Client: What surface does the binder cover on this target, the gamma-butyrobetaine hydroxylase-like N-terminal domain-containing protein from Alphaproteobacteria?

Target sequence: MDGNNRYEPWPQEIRVCEEGTILSLSFDNGEKLSISAELLRVESPSAEVQGHGPNEKTILSGKQGIMILAVEQVGNYAVKIRFDDAHDTGIYSWKYLYSLGKKKEEIWDKYLEQLSKKGLSRSKTP

Starting binder, an 84-residue minibinder: SERAKREREAFLKESREAVAAKGYRQALIQVNGNHPYLLIPKKGTDLYESATFPKDIALDELKAVHLRLFEGVARKYEAALAAQ

Predicted complex (target, then binder):
């Protein structure tokens, strides 16, 4: 009973939009998703953010207004994204980008909640 | 020009559909201030070809880039099949 819903979506076009603040993705299942640069940054799959074991994820603050500077191919299943804070160690698979884009509101709300619990802010300190 | 941009975009859309019908995929990555790049993998394998190109590339040159990538990955796939 295999159908298109079991097919992993593959991007047809990836664009950096809104002066580096939005990543726009068009997938081959007909979906178009957009993900803010800030969400991509704070949810970077890099070990520097996710840690090396369970429950070691870093809750990043001060990333409001961050911009994407480069998106680079890594094999045929992922891209590396470089941000204007020099972070470039996150490798975003197509599966991760799709999942993040589909669940962005839930993930974002949880991020804001974690910031609040730690007394942290999206804003950069002057 | 805007007409040249639309012609390149139309070609890339058409070529994406053509390679999809043959069991390949196409992704285009565009970043402001950088050259775009085109990725053409063979579905179900680790095989692919990719290249950057100037955003103002002439249409004939873009067609040549696309053809080179597709033929390159198709040759890799045929070689992989022969090695089985």
């Amino acid at each position: 009973m295999d159908g298109n819903n079991r097919y992993e979506p593959w991007p047809q076009e990836i664009r950096v939009c809104e002066e580096g603040t939005i990543l726009s993705l068009s997938f081959d299942n007909g979906e178009k998703l957009s993900i803010s640069a800030e969400l991509l940054r704070v949810e970077s799959p890099s070990a520097e953010v996710q840690g090396h074991g369970p429950n070691e994820k870093t809750i990043l603050s001060g990333k409001q207004g961050i911009m994407i500077l480069a998106v680079e191919q890594v094999g045929n299943y992922a891209v590396k994204i470089r941000f204007d804070d020099a972070h470039d160690t996150g490798i975003y698979s197509w599966k991760y980008l799709y999942s993040l884009g589909k669940k962005k509101e839930e993930i974002w709300d949880k991020y804001l909640e974690q910031l609040s619990k730690k007394g942290l802010s999206r804003s950069k300190t002057p | 020009s805007e007409r040249a941009k639309r012609e390149r975009e139309a070609f890339l859309k058409e070529s994406r559909e053509a390679v999809a019908a043959k069991g390949y995929r196409q992704a285009l990555i565009q970043v402001n201030g950088n050259h775009p790049y085109l990725l053409i993998p063979k579905k179900g394998t680790d095989l692919y070809e990719s290249a950057t190109f100037p955003k103002d590339i002439a249409l004939d040159e873009l067609k040549a880039v696309h053809l080179r990538l597709f033929e390159g990955v198709a040759r890799k796939y045929e070689a992989a099949l022969a090695a089985q």

Consultant: It covers an exposed strand edge at target Q12 to V16, the neighboring strand surface around target V71 and Q73, and loops bearing target W10 and N76. The binder's first strand pairs with that edge, while its second and third strands lie against the adjoining surface. Every structure and effect on binding here is computed, not measured.

Client: Judge the binder mutant Y37A: does predicted binding drop?

Consultant: Yes, sharply. In the parent, meaning the best design so far, Y37 on the second strand rests against target Q73. The mutant has no reliable docked arrangement, which suggests that alanine's methyl group is too small to replace the ring.

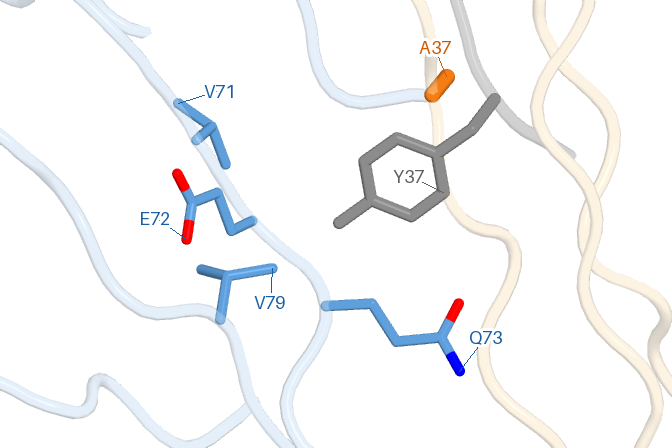
Y37A overlaid on the parent's pose near target V71, Q73 and V79, with the old side chain gray, the new one orange and target residues blue. Here and below, any dashes link polar atoms that lie close in one sampled model; only those that persist from model to model count as bonds in the text.

Client: Is N32D predicted to improve on the parent?

Consultant: No, they are roughly equal. This first-strand position only grazes target V16, and aspartate adds faint contact with target C17 and E19. A charge seems tolerable at the rim, but the parent stays.

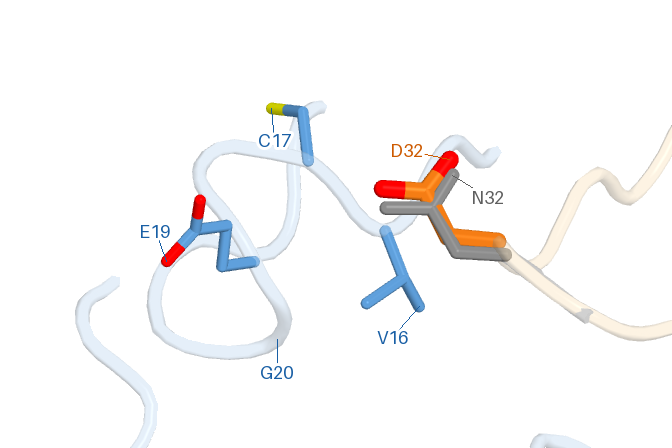
N32D beside target V16, C17 and E19.

Client: Consider Q26D+D46N. Does it raise, lower or preserve modelled binding?

Consultant: It lowers it greatly, leaving no dependable pose. Q26 on the first strand only brushes target P11 and Q12, and loop residue D46 brushes target N76 and Y77. Such light contacts don't explain the loss, and either change could be responsible.

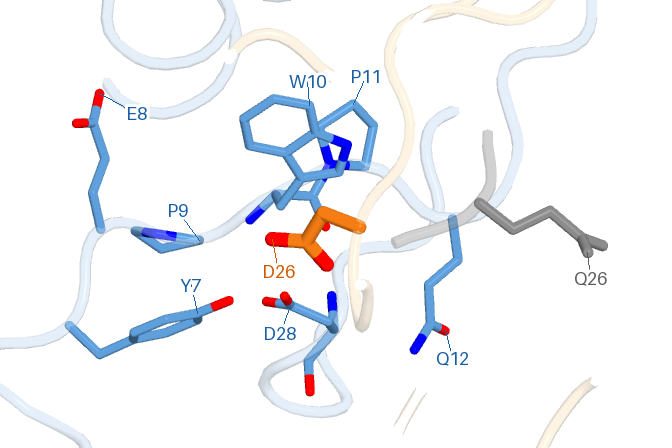
Q26D overlaid on the parent's pose near target P11, Q12 and D28.

Client: What's the likely effect of V31W?

Consultant: A large loss in binding is predicted. V31 on the first strand nestles against target V16 and V71, whereas the mutant cannot be placed with confidence. The bulky indole probably doesn't fit between those valines.

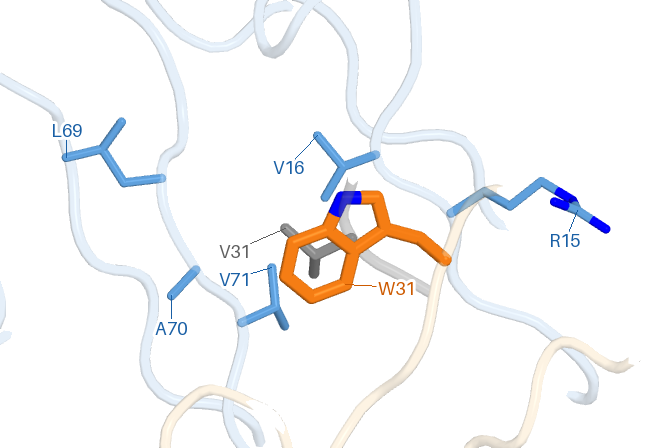
V31W near target V16, L69 and V71.

Client: Judge L28F+K43R: does binding fall in the prediction?

Consultant: Yes, steeply, and no convincing complex emerges. L28 pairs its backbone with target Q12 and I14, while loop residue K43 skims target Y7. A rigid ring might disturb the strand pairing, but its effect can't be separated from the arginine's.

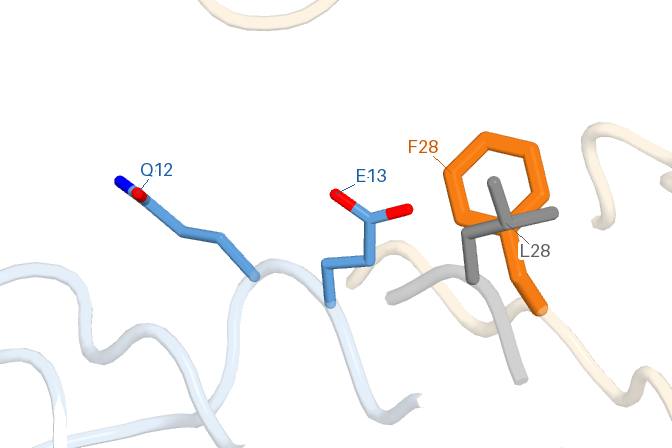
L28F overlaid on the parent's pose beside target Q12 and E13.

Client: Would T45L+Y48S be a predicted improvement?

Consultant: No, a long step backward, with the docking left uncertain. The backbone of loop residue T45 hydrogen-bonds to target N76 and Y77, and Y48 on the third strand covers target G75 and N76. Both changes affect the hold on one target loop, so either may be to blame.

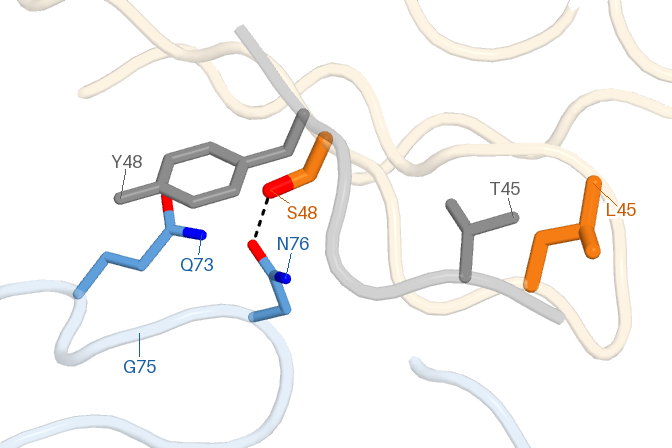
T45L and Y48S near target Q73, G75 and N76.

Client: Take Y37L+P41W. Does computed binding rise, fall or hold?

Consultant: It rises greatly, and this mutant becomes the parent. L37 still meets target Q73, so that contact needs no aromatic ring. Also on the second strand, W41 keeps proline's contacts with target W10 and N76 and adds target P11. Binder K43 now leans on target W10, though binder T45 loses its bond to target Y77. Broader packing may help, but neither change can be credited alone.

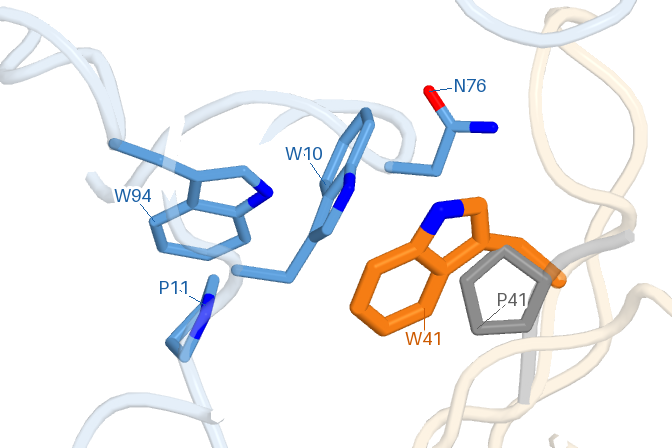
P41W among target W10, P11, N76 and W94.

Client: What should I expect from L39F+Y48W?

Consultant: A predicted loss in binding. On the second strand, F39 keeps leucine's contact with target Q73 and reaches target W94, while W48 covers the same residues as tyrosine. However, binder R25 and K43 leave target W10, and binder V31 leaves target A70. The larger rings may shift the binder's seating.

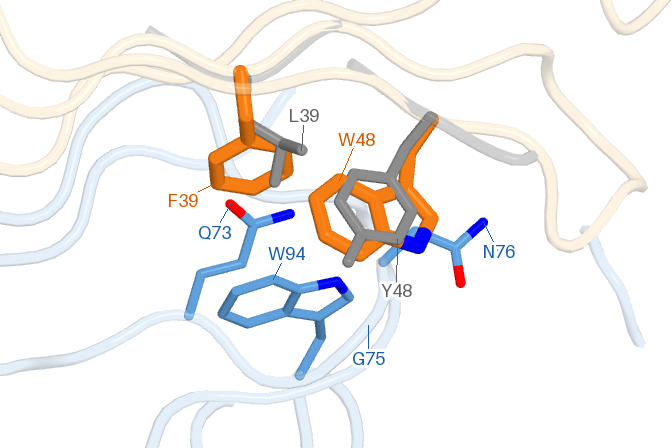
L39F and Y48W near target Q73, G75, N76 and W94.

Client: Judge T52I: does modelled binding weaken?

Consultant: Yes, it weakens. Neither threonine nor isoleucine at this third-strand position makes lasting contact with the target. Binder K43 slips off target W10, but nothing at position 52 directly explains the result.

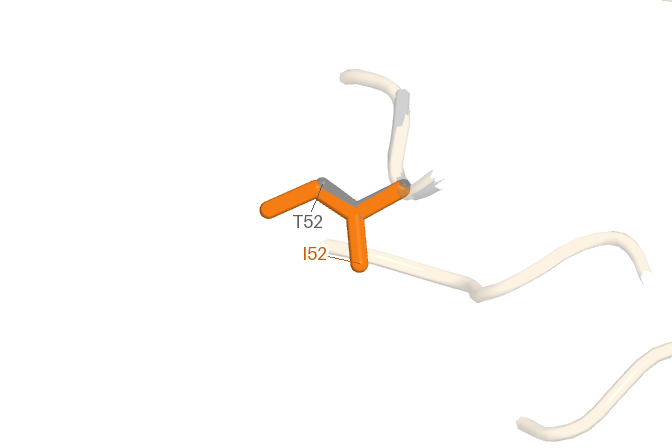
T52I, with no target residue close enough to be drawn.

Client: Is N32D+P36V expected to beat the parent?

Consultant: Yes, it is a predicted improvement and the new parent. D32 grazes target L69 instead of V16 and G20, and position 36 on the second strand stays clear of the target. Binder V31 gains backbone pairing with target V71. Binder Q30 gives up target E13, R15 and its backbone pairing with V16, instead packing on that valine and bonding to its backbone through the side chain.

Replacing proline restores a backbone NH, which may regularize the binder's sheet. N32D alone was neutral in an earlier parent, which points toward P36V without isolating it.

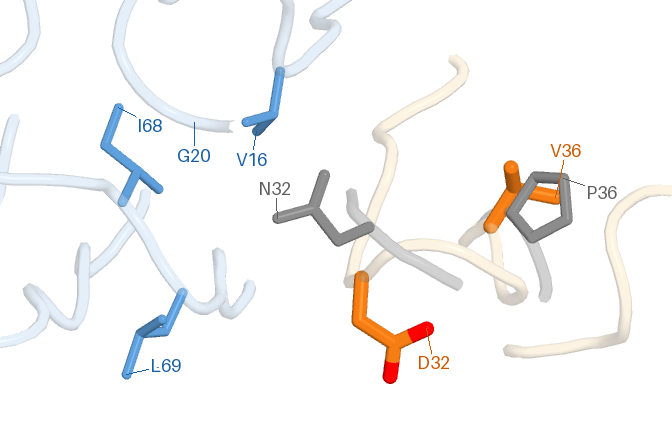
N32D and P36V with target V16, G20, I68 and L69.

Client: Consider Q30A+L47F. Is predicted binding raised, lowered or preserved?

Consultant: Lowered. A30 keeps the backbone pairing with target I14 and touches target R15, but loses glutamine's hydrogen bond and packing at target V16. Loop position 47 only skims target N76 either way. The missing amide is the more visible explanation, though L47F may contribute.

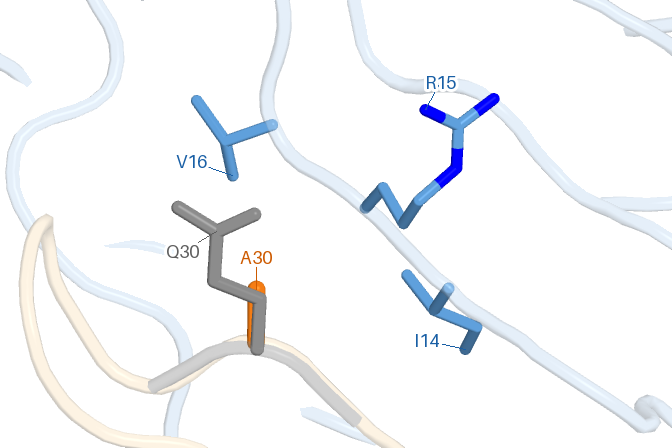
Q30A beside target I14, R15 and V16.

Client: What's the likely effect of R16P+R25A?

Consultant: A large drop in computed binding. P16 still touches target Q12, but proline tends to disrupt a helix, and this position is in the binder's first. On the first strand, A25 loses arginine's packing against target W10, and binder A27 leaves target P11. Either helix strain or the exposed tryptophan could account for it.

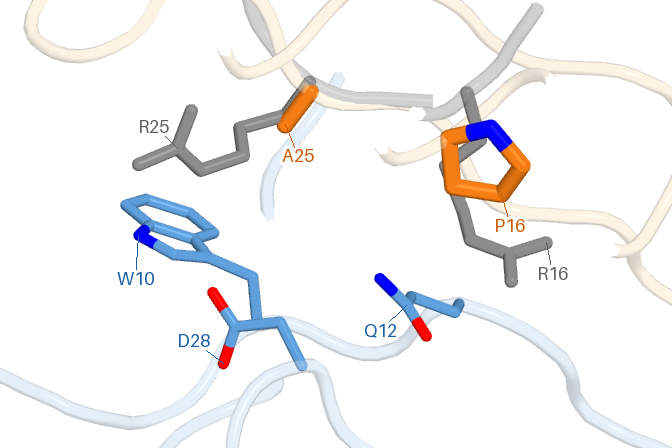
R16P and R25A near target W10, Q12 and D28.

Client: Judge I29A+D32N: does computed binding drop?

Consultant: Yes, heavily, and no trustworthy pose remains. I29 on the first strand fills a hydrophobic patch formed by target I14, V71 and V79, where alanine would leave a gap. That is the likelier cause, since D32 hardly reaches target L69 and the two residues at 32 performed alike earlier.

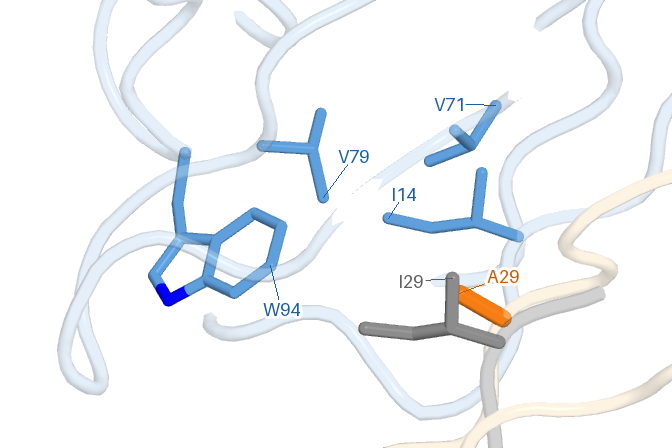
I29A facing target I14, V71, V79 and W94.

Client: Does Y48G improve on the parent in the prediction?

Consultant: No, it falls far behind. Tyrosine lies across target G75 and N76, whereas glycine scarcely reaches N76. Binder T45 shifts its backbone bond from target N76 to Y77, and binder D46 bonds to N76 instead. This single change shows that Y48 matters, probably by covering the target loop and perhaps by steadying its own strand.

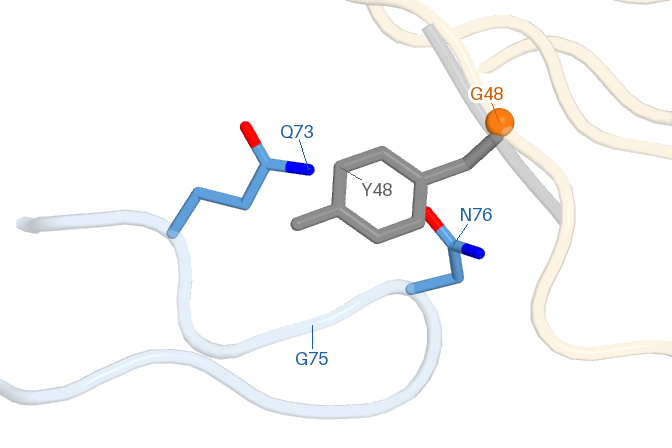
Y48G near target Q73, G75 and N76.

Client: Consider R16E+I29M. Does it raise, lower or preserve expected binding?

Consultant: It lowers it a great deal. E16 keeps the packing on target Q12 and adds a hydrogen bond to it. M29 retains target I14 and V79 but trades V71 for W94. Flexible methionine may fill the patch less well than branched isoleucine, though the charge reversal at 16 could also be costly.

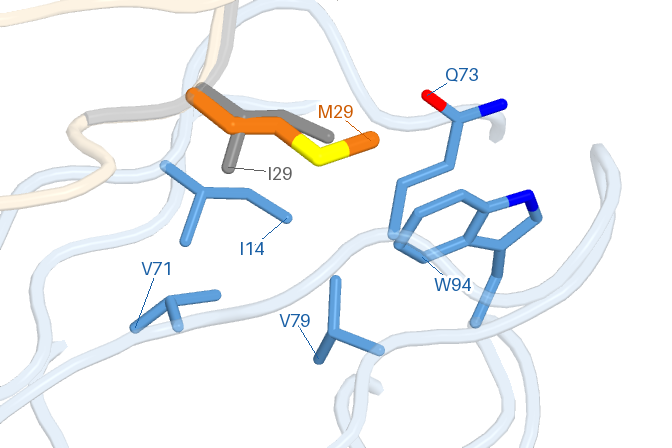
I29M among target I14, V71, V79 and W94.

Client: What's the likely result of V31Y+D46T?

Consultant: The predicted result is a loss in binding. Y31 preserves the backbone pairing with target V71 and adds packing on target E72, while position 46 still only brushes target N76. These contacts don't explain the loss, although it is consistent with the poor showing of tryptophan at 31.

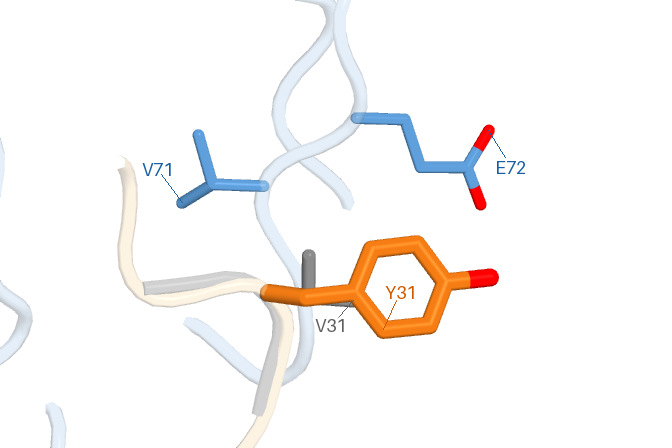
V31Y beside target V71 and E72.

Client: Judge W41S: does predicted binding drop?

Consultant: No, it climbs, and this mutant becomes the parent. Serine still touches target W10 and replaces tryptophan's packing on target N76 with a hydrogen bond. A small polar group seems to suit that asparagine, and the earlier gain from Y37L+P41W need not have come from bulk at 41.

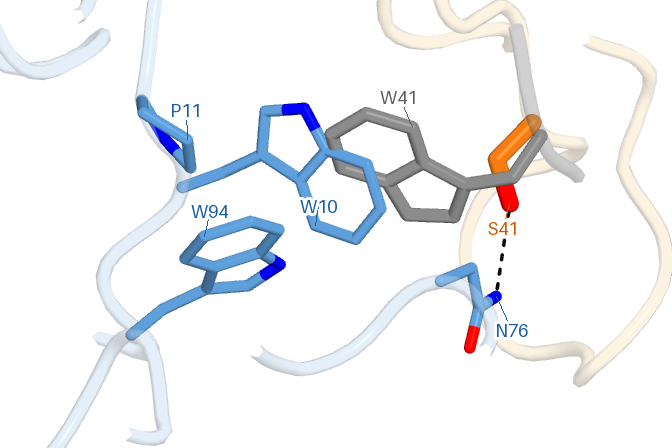
W41S near target W10, P11 and N76.

Client: Is R25F+Y48L a predicted improvement on the parent?

Consultant: No, a large step backward. F25 still packs on target W10 but cannot form arginine's salt bridge with target D28. L48 touches target N76 but no longer G75, and binder S41 and T45 both lose their hydrogen bonds to N76. New packing on target W94 and Q73 doesn't compensate. Either change could drive the loss.

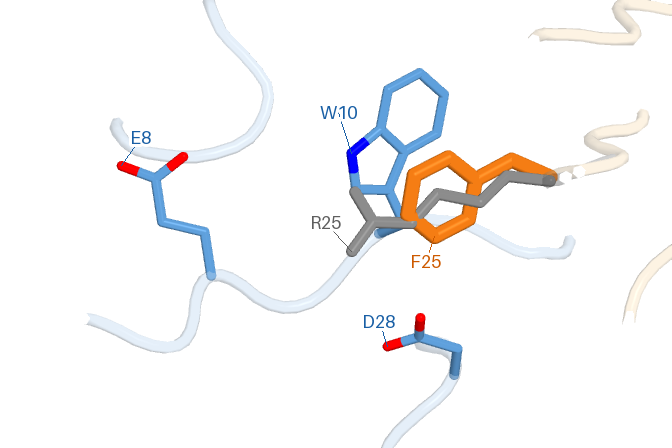
R25F near target E8, W10 and D28.

Client: Which design is best overall?

Consultant: The one carrying N32D+P36V+Y37L+P41S. It is predicted to bind far better than the start, with a confidently modelled interface.

Final binder: SERAKREREAFLKESREAVAAKGYRQALIQVDGNHVLLLISKKGTDLYESATFPKDIALDELKAVHLRLFEGVARKYEAALAAQ

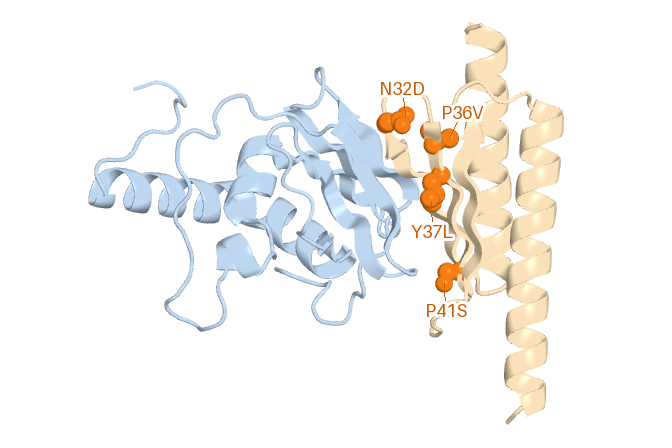
The whole final complex, with the target pale blue, the binder pale orange and side chains that differ from the start as orange spheres.

Client: So what does this target want from a binder?

Consultant: The predictions favor backbone pairing from binder L28 and Q30 to target Q12 and I14, and from binder V31 to target V71. Along that strand, they favor branched hydrophobic I29 against target I14 and V79, the Q30 amide at target V16, and a compact valine at 31. Binder R25 suits target W10 and D28 by offering both packing and positive charge. Much of this side-chain evidence comes from paired changes and is tentative.

Around target G75 and N76, they favor tyrosine at binder 48, a small hydrogen-bonding serine at 41 and the backbone bond from T45. At target Q73, leucine serves at binder 37, alongside a hydrogen bond from binder S50. Valine at 36, paired with D32, may help indirectly.

The clearest things to avoid are alanine at binder 37, glycine at 48, tryptophan at 31 and isoleucine at 52. Mutants that replace binder R16, R25 or I29 also fare badly in the predictions, and extra contacts from larger rings are no guarantee of a gain.